Scientist: How does an antibody grip a surface where charged side chains sit right beside greasy ones? Covering the greasy patches helps, but burying a charge without a partner is costly. Our target is a type 1 glutamine amidotransferase domain-containing protein from Bacteroidota.

Target sequence: MWDFPENEALAAIGRKIYENGGVVSAVCHGPSALVNVTLSNGNYLVDGKKVNAFTNEEEVAVKLDKVVPFLLEEKLKERGALFEKSGLWQPHVTVDQRLVTGQNPQSAKGVGEAVLAELEKQ

Starting antibody Fv: VH: QVQLVESGPGLVQPSQSLSITCTVSGFSLTKSVIHWVRQSPGKGLEWLGVIVYSGLNDYNAAFISRLSITKDNSKSQVFFKMNSLQPNDTAVYYCDRDVIGESEYEYWGQGTLVTVSA VL: DVLMTQSPLSLPVSLGDQASISCRSSQTSLTLFGLSVFEWYLQKPGQSPKLLIYKASELAYGVPDRFSGSGSGTDFTLKISRVEAEDLGVYYCFQANIETLTFGGGTKLEIK

The predicted pose of the binder on its target:
Amino acid sequence: MWDFPENEALAAIGRKIYENGGVVSAVCHGPSALVNVTLSNGNYLVDGKKVNAFTNEEEVAVKLDKVVPFLLEEKLKERGALFEKSGLWQPHVTVDQRLVTGQNPQSAKGVGEAVLAELEKQ
Amino acid sequence: QVQLVESGPGLVQPSQSLSITCTVSGFSLTKSVIHWVRQSPGKGLEWLGVIVYSGLNDYNAAFISRLSITKDNSKSQVFFKMNSLQPNDTAVYYCDRDVIGESEYEYWGQGTLVTVSA
Amino acid sequence: DVLMTQSPLSLPVSLGDQASISCRSSQTSLTLFGLSVFEWYLQKPGQSPKLLIYKASELAYGVPDRFSGSGSGTDFTLKISRVEAEDLGVYYCFQANIETLTFGGGTKLEIK
């Protein structure tokens, strides 16, 4: 899982989907795959976009801050993301510019519904 | 020095509520995560819940309907409240501090015994 | 629910012996994203538990290097190369992940 940020093939797929007008989505720790995705203009995919992911406080509540290589909320903010969040384990889905992100496992259904809604706009 | 001290009632009647105060010193609650754990002869150590630095909390599913954890940063106190106690809730109750970025450290209070009369 | 099973429940030793304690998680590690934390705690008589090992194999602050932890997945082992009197007490394993935080039942290390 934590090799996601450094997986060049995964990042290339994400960029290709996004730049071809597709929907890019992730939930919980999945947004770690997005932190190093760049677009053809050289910017990070997440730069200037509203995103959501497993929060710093969710990491520490279950002691996962001890094993993760970085705090995902902080890394996304470092990439220029406009991070949104709710409380611990509360469903939260963020949709911005065909990027659909969810906070925690409780958000997975909402992410799926939002992705469907975004695809119906195409 | 880092210290956590639990203060509770000692004896509780069945069906009543338990209130325990964890008073901390040597660190700031605004930068700390406090876990609550109890230890009983029948069930050993059980994780009960957590309050994170913002004041948000999470609870063990078995206790969520009757447990409330809050804090007052200015008083350096964390408050544990559990409703509807029964004799099998007799245990030593601990507060436990965890520190982000300092994984090699964890600080426990001395614990407070709570007995629920039969 | 996750069950953490320790073996043995009681481990009588002579000072200077090696000691080995096992812990098995009933969780088959199908947690979302596969992240978990595994720790060992020591509770000496009359004291609260204290962190001994974190991340399965890393020594907590001030813990002597005669302690070592190993394992991954569902099976973990704590070893003491030469038991000293200060090592006596009850050892607990602990697992945390996005789903649960659970202690083992304990292993009492005691003098024969």

Colleague: Every structure and binding effect here is computed by a predictive model, not measured. Numbering runs sequentially along each chain, with HC and LC marking the binder's heavy and light chains.

Scientist: LC Leu101, in CDR-L3, rests against target Val62. Does p.Leu101Val make the binder less effective?

Colleague: Yes, it is predicted to be less effective. The complex no longer settles convincingly, perhaps because the shorter valine cannot reach that hydrophobic partner. Leucine stays.

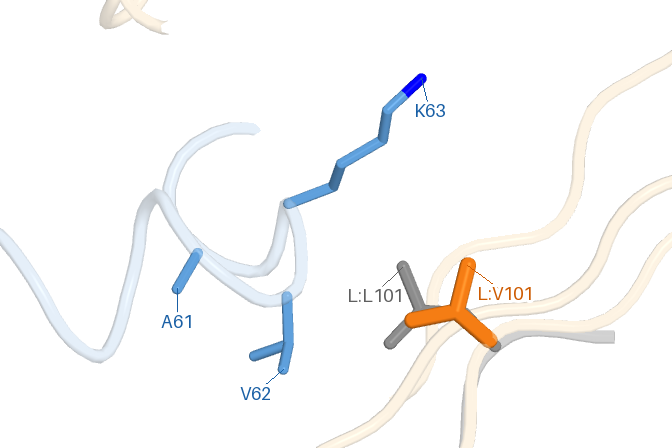
LC p.Leu101Val near target Ala61, Val62 and Lys63, with the old side chain gray, the new one orange and target residues blue. Each close-up shows one of several predicted models, with close polar atoms joined by dashes; the discussion ignores those that don't recur across predictions.

Scientist: HC Val33, in CDR-H1, leans on target Val60. Is p.Val33Thr a stronger or weaker binder?

Colleague: Stronger, by prediction, so it becomes the best design so far. Threonine only grazes Val60, while HC Glu102 gains a backbone hydrogen bond to target Lys66. A similarly shaped but polar side chain may suit this spot, though the contacts don't clearly explain why.

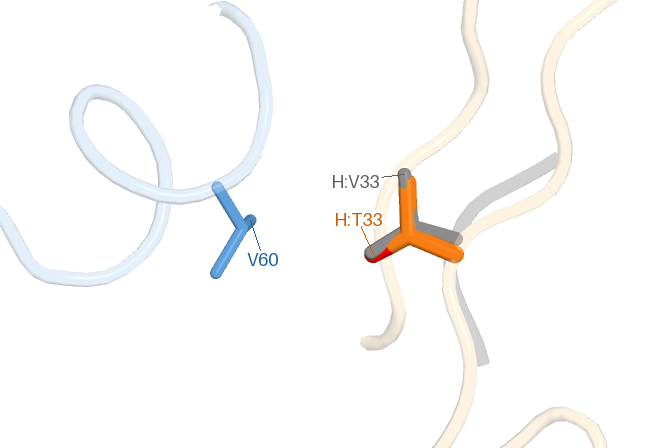
HC p.Val33Thr beside target Val60.

Scientist: HC Ser103, in CDR-H3, brushes target Lys66. Should p.Ser103Asp keep, gain or lose binding?

Colleague: It is likely to keep it. The aspartate forms no lasting contact, despite its complementary charge. Serine stays.

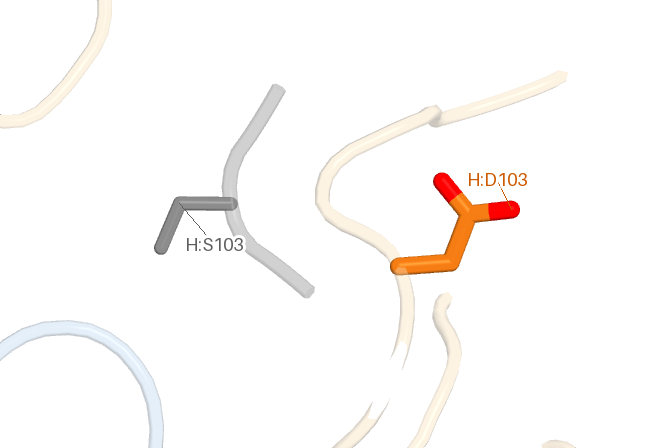
The site of HC p.Ser103Asp.

Scientist: LC Glu58, in CDR-L2, stands clear of the target. How does binding shift with p.Glu58Asp?

Colleague: It doesn't appreciably shift in the model. The shorter acid also stands clear, which probably explains the indifference. Glutamate stays.

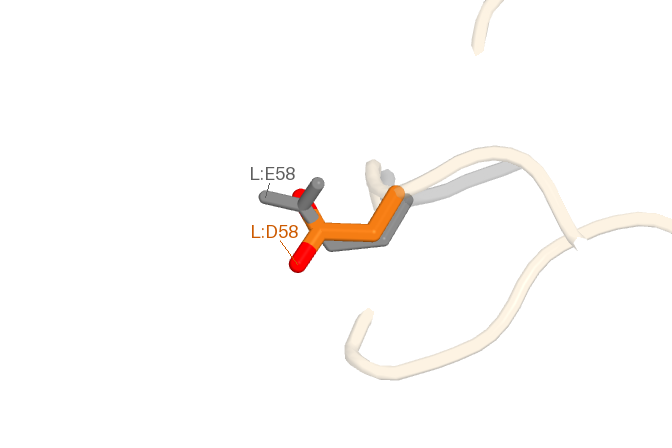
The site of LC p.Glu58Asp.

Scientist: HC Tyr53, in CDR-H2, lies against target Glu57 and Val60. Should p.Tyr53Phe go into affinity maturation?

Colleague: It is optional; predicted binding seems unaffected. The ring keeps both partners and adds target Asn56, suggesting the hydroxyl is dispensable. Tyrosine stays.

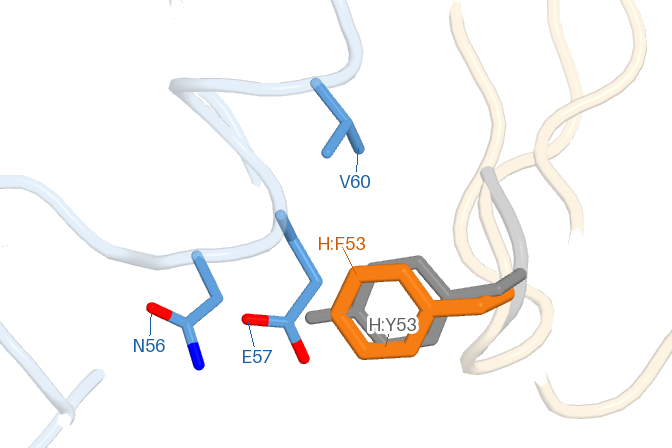
HC p.Tyr53Phe with target Asn56, Glu57 and Val60.

Scientist: This step combines HC p.Thr33Ser with LC p.Phe33Trp, p.Ala96Val and p.Asn97Arg. The old residues respectively graze target Val60, cover Phe4, His29 and Gly30, touch Lys63, and skim Val62. Is the binder less effective?

Colleague: Yes, in the prediction, so none is kept. Tryptophan loses target Phe4, valine moves to Val62 and arginine finds no partner. Added bulk may disturb the LC loops, but no single change can be blamed.

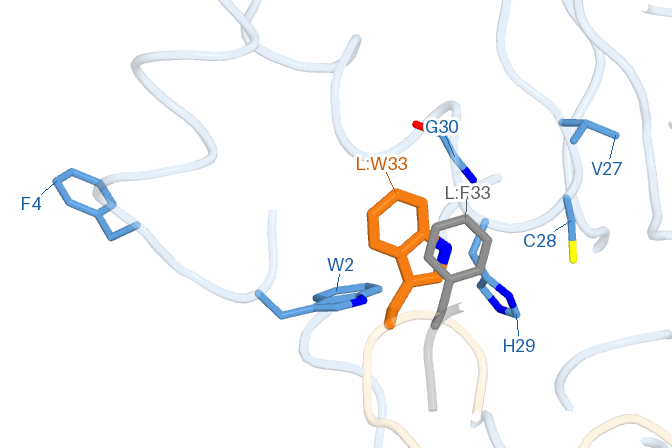
LC p.Phe33Trp near target Trp2, Phe4, His29 and Gly30.

Scientist: Consider HC p.Asn57Met, p.Asp58Ile, p.Asp98Phe and p.Gly101His. Asn57 skims target Leu88, Asp58 hydrogen-bonds to Trp89, Asp98 forms salt bridges with Lys63 and Lys66, and Gly101 makes a backbone hydrogen bond to Asp65. Stronger or weaker?

Colleague: Predicted to be much weaker, with no reliable binding arrangement. Hydrophobic replacements cannot supply the aspartates' polar bonds, a plausible cause. The set is dropped.

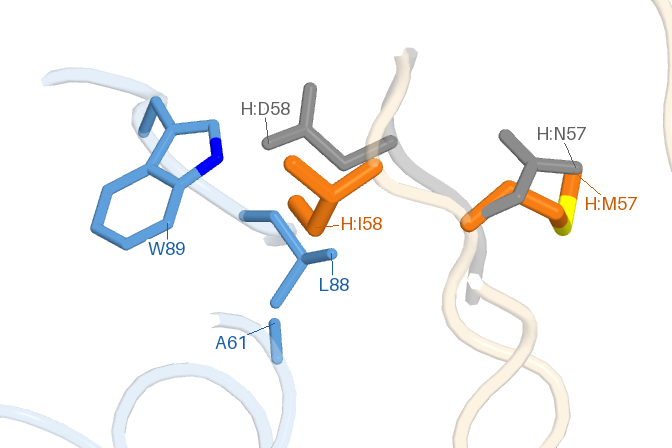
HC p.Asp58Ile and p.Asn57Met near target Ala61, Leu88 and Trp89.

Scientist: Take HC p.His35Phe and p.Ser54Leu with LC p.Phe33Met and p.Lys55Glu. In order, the originals touch target Lys63, hydrogen-bond to Glu57, cover the His29 patch, and brush Lys66 and Val67. Is binding kept, gained or lost?

Colleague: Much is likely to be lost, so these are discarded. The model cannot place the antibody with confidence. Removing polar groups beside target Lys63 and Glu57 may leave those charges poorly accommodated.

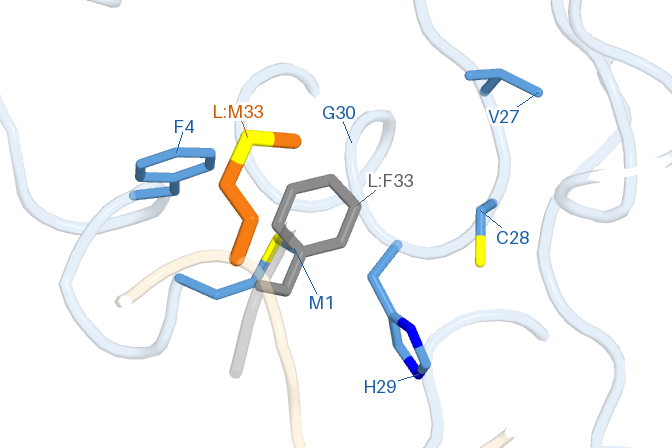
LC p.Phe33Met near target Phe4, Cys28, His29 and Gly30.

Scientist: What about HC p.Thr33Ile and p.Gly101Ala with LC p.Val37Ile and p.Ala96Gly? The HC residues meet target Val60 and Asp65. LC Val37 nestles against target Lys63, Leu64 and Val67, and LC Ala96 against Lys63. How does binding shift?

Colleague: Sharply downward in the prediction, leaving no trustworthy complex and nothing to keep. Even small size changes may matter where the fit is close.

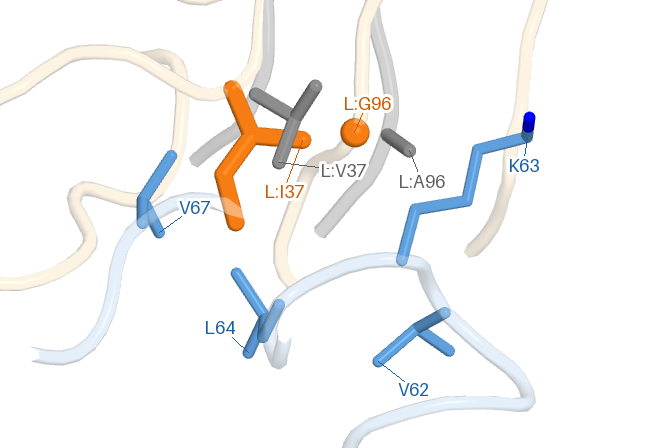
LC p.Val37Ile and p.Ala96Gly around target Val62, Lys63, Leu64 and Val67.

Scientist: Should HC p.Ser54Tyr and p.Asp98Thr go forward with LC p.Leu35Ile and p.Phe94Leu? The HC pair bonds to target Glu57 and the two lysines. LC Leu35 touches target Trp2, His29 and Leu64, and LC Phe94 flanks Lys63.

Colleague: No; together they seem to undermine predicted binding badly. The antibody shifts, putting tyrosine on target Asn56 and Leu71, isoleucine on Val67 and leucine faintly on Lys66, while threonine touches nothing. Losing the polar anchors may let it slide.

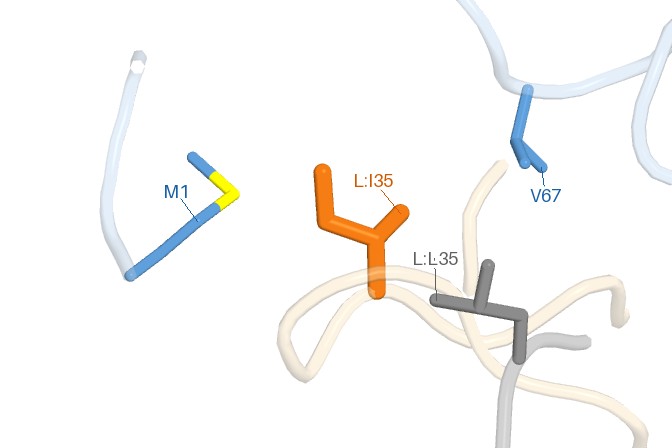
LC p.Leu35Ile with target Met1 and Val67.

Scientist: Now take HC p.Asp58Ser and p.Gly101Arg with LC p.Leu32Phe and p.Phe33Glu. The HC pair hydrogen-bonds to target Trp89 and Asp65. In CDR-L1, Leu32 has no regular partner, while Phe33 covers the target's His29 patch. Is the binder less effective?

Colleague: No, it is predicted to be more effective, and becomes the best design so far. Serine preserves the bond to target Trp89, phenylalanine reaches Cys28 and His29, glutamate meets Trp2, and arginine has no settled partner. The ring at LC 32 may take over its neighbour's job, though credit belongs to the set.

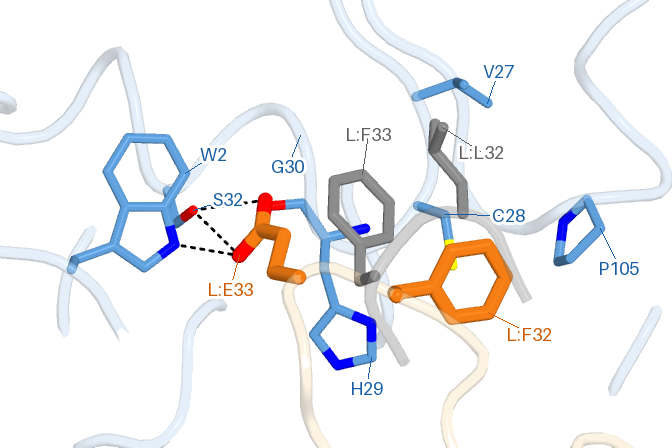
LC p.Phe33Glu and p.Leu32Phe near target Trp2, Cys28, His29 and Pro105.

Scientist: Consider HC p.Thr33Ile and p.Ser54Ile with LC p.Phe32Ile and p.Val37Glu. The originals respectively graze target Val60, bond to Glu57, cover Cys28 and His29, and touch Lys63 and Leu64. Stronger or weaker?

Colleague: Far weaker by prediction, with no dependable docking, so all are dropped. Isoleucine cannot replace serine's hydroxyl, and glutamate may bury a charge against target Leu64.

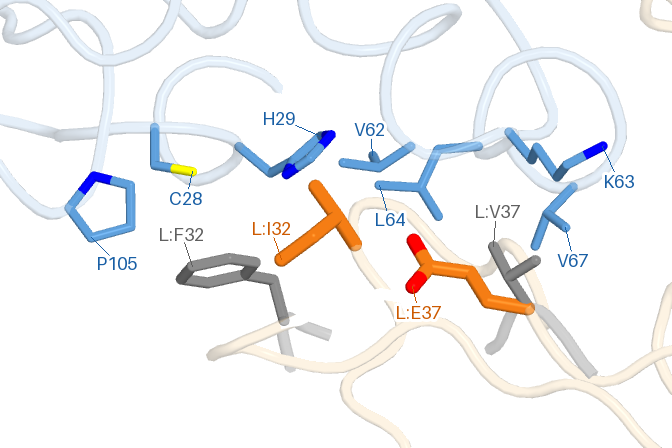
LC p.Phe32Ile and p.Val37Glu near target Cys28, His29, Lys63 and Leu64.

Scientist: Take HC p.Ser58Asp and p.Asp98Glu, whose originals bind target Trp89 and the lysines, with LC p.Phe32Glu and p.Glu33Phe, whose originals touch target Cys28 and His29, and Trp2. What happens to binding?

Colleague: It is likely to hold level, so the best design so far stands. The Trp89 bond and salt bridges survive. LC Glu32 skims target Pro105, and LC Phe33 meets Met1 and Cys28. Apparently the ring can work from either position.

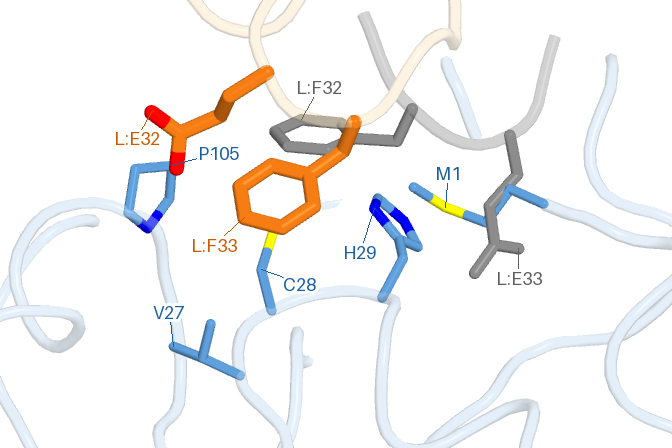
LC p.Glu33Phe and p.Phe32Glu near target Met1, Cys28, His29 and Pro105.

Scientist: How does binding shift with HC p.Glu102Lys and p.Ser103Pro plus LC p.Leu35Ile and p.Asn97Gln? The HC pair currently lacks partners, LC Leu35 touches target Val67, and LC Asn97 skims Val62.

Colleague: Upward in the model, giving a new best design so far. Proline rests on target Lys66 and lysine brushes it, while both LC positions keep their partners. HC Val99 gains a backbone hydrogen bond to Lys66, though HC Asp98 loses target Lys63. Proline may steady CDR-H3, but its effect isn't isolated.

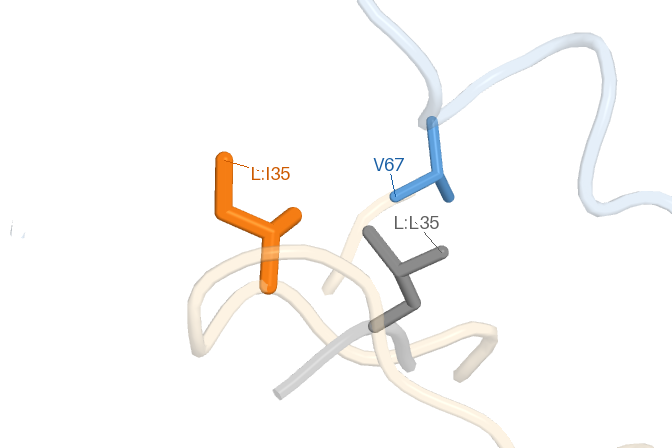
LC p.Leu35Ile beside target Val67.

Scientist: Should HC p.Ser54Tyr and p.Arg101Lys advance with LC p.Ala96Val and p.Gln97Tyr? HC Ser54 bonds to target Glu57, and HC Arg101 now hydrogen-bonds to the backbone of target Asp65, Val68 and Pro69. Both LC residues border target Val62.

Colleague: No; predicted binding falls steeply, and no convincing complex emerges. Lysine keeps the charge but probably cannot match arginine's spread of hydrogen bonds, and the other changes add bulk.

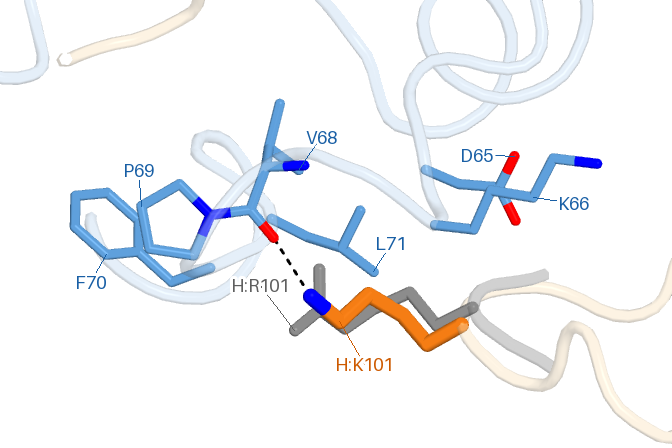
HC p.Arg101Lys near target Asp65, Val68, Pro69 and Leu71.

Scientist: Consider HC p.Ser58Thr and p.Pro103Tyr with LC p.Phe32Val and p.Leu101Gly. The originals respectively bond to target Trp89, touch Lys66, cover His29, Val68 and Pro69, and contact Val62. Is the binder less effective?

Colleague: Yes, far less in the prediction, so none stays. Threonine retains the Trp89 bond, but tyrosine and glycine touch nothing, and valine meets target Leu64 and Val68. CDR-H3 also loses contacts. Uncovering target Val62 may contribute, echoing the earlier shortening of LC Leu101.

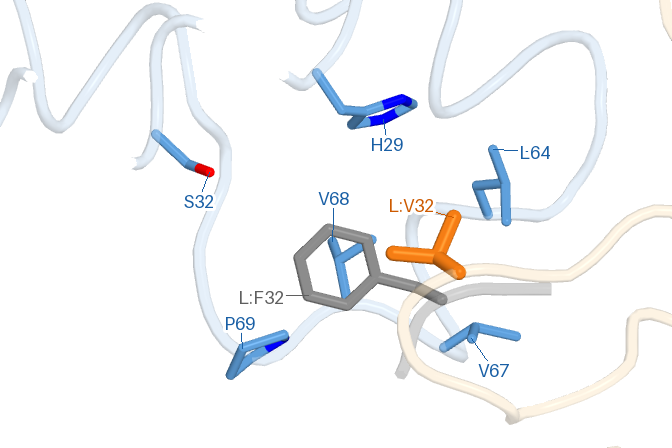
LC p.Phe32Val near target His29, Leu64, Val68 and Pro69.

Scientist: Take HC p.Tyr53Arg, p.Ser54Arg, p.Leu56Met and p.Arg101Met. The CDR-H2 residues surround target Glu57, with Leu56 also reaching Gly87 and Leu88, while Arg101 holds the target backbone around Asp65. Stronger or weaker?

Colleague: Much weaker as modelled, with no credible placement, so these are dropped. The arginines may crowd target Glu57 despite their attractive charge, and methionine cannot donate HC Arg101's side-chain hydrogen bonds.

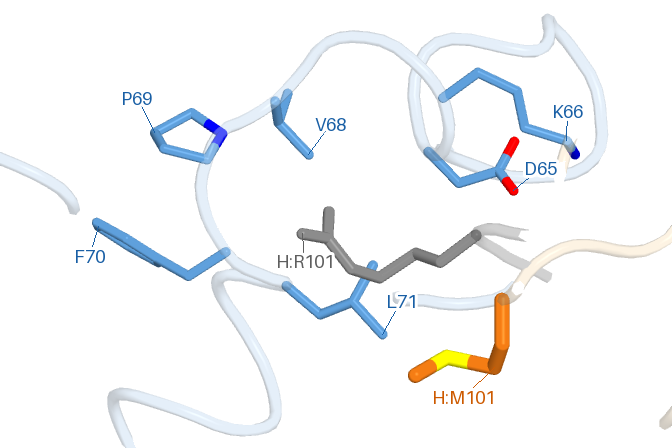
HC p.Arg101Met near target Asp65, Val68, Pro69 and Leu71.

Scientist: Which design comes out best overall?

Colleague: The one carrying HC p.Val33Thr, p.Asp58Ser, p.Gly101Arg, p.Glu102Lys and p.Ser103Pro, with LC p.Leu32Phe, p.Phe33Glu, p.Leu35Ile and p.Asn97Gln. It is predicted to bind far better than the start, with a confidently modelled interface.

Its sequence: VH: QVQLVESGPGLVQPSQSLSITCTVSGFSLTKSTIHWVRQSPGKGLEWLGVIVYSGLNSYNAAFISRLSITKDNSKSQVFFKMNSLQPNDTAVYYCDRDVIRKPEYEYWGQGTLVTVSA VL: DVLMTQSPLSLPVSLGDQASISCRSSQTSLTFEGISVFEWYLQKPGQSPKLLIYKASELAYGVPDRFSGSGSGTDFTLKISRVEAEDLGVYYCFQAQIETLTFGGGTKLEIK

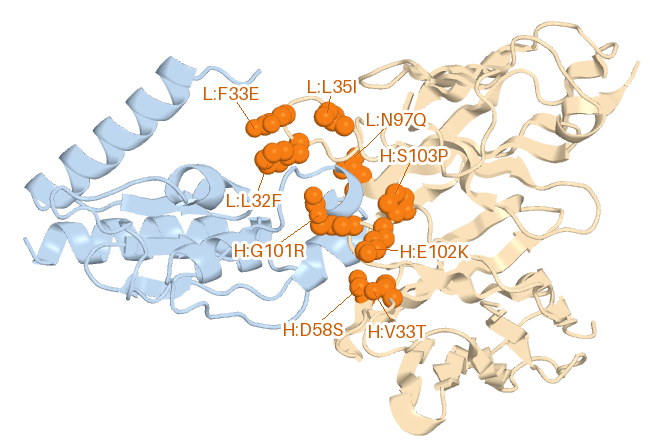
The final complex, with the target pale blue, the binder pale orange and side chains differing from the start as orange spheres.

Scientist: So what does this target want from a binder?

Colleague: The predictions favor matched partners along its helical stretch from Glu57 to Val67. Acids at LC 39 and HC 98 pair with target Lys63 and Lys66. Serine at HC 54 bonds to target Glu57, a small hydrogen-bonding residue at HC 58 meets Trp89, and arginine at HC 101 grips the backbone around Asp65. Threonine at HC 33 suits target Val60.

They also favor hydrophobic cover: LC Leu101 on target Val62, LC Val37 on Lys63 and Leu64, LC Ile98 on Phe54, Trp89 and Pro105, and a phenylalanine at LC 32 or 33 near Cys28 and His29. They argue against shortening LC Leu101 and, more tentatively because those changes come in groups, against bulk at HC 54, removing the acid at HC 98 or replacing HC Arg101.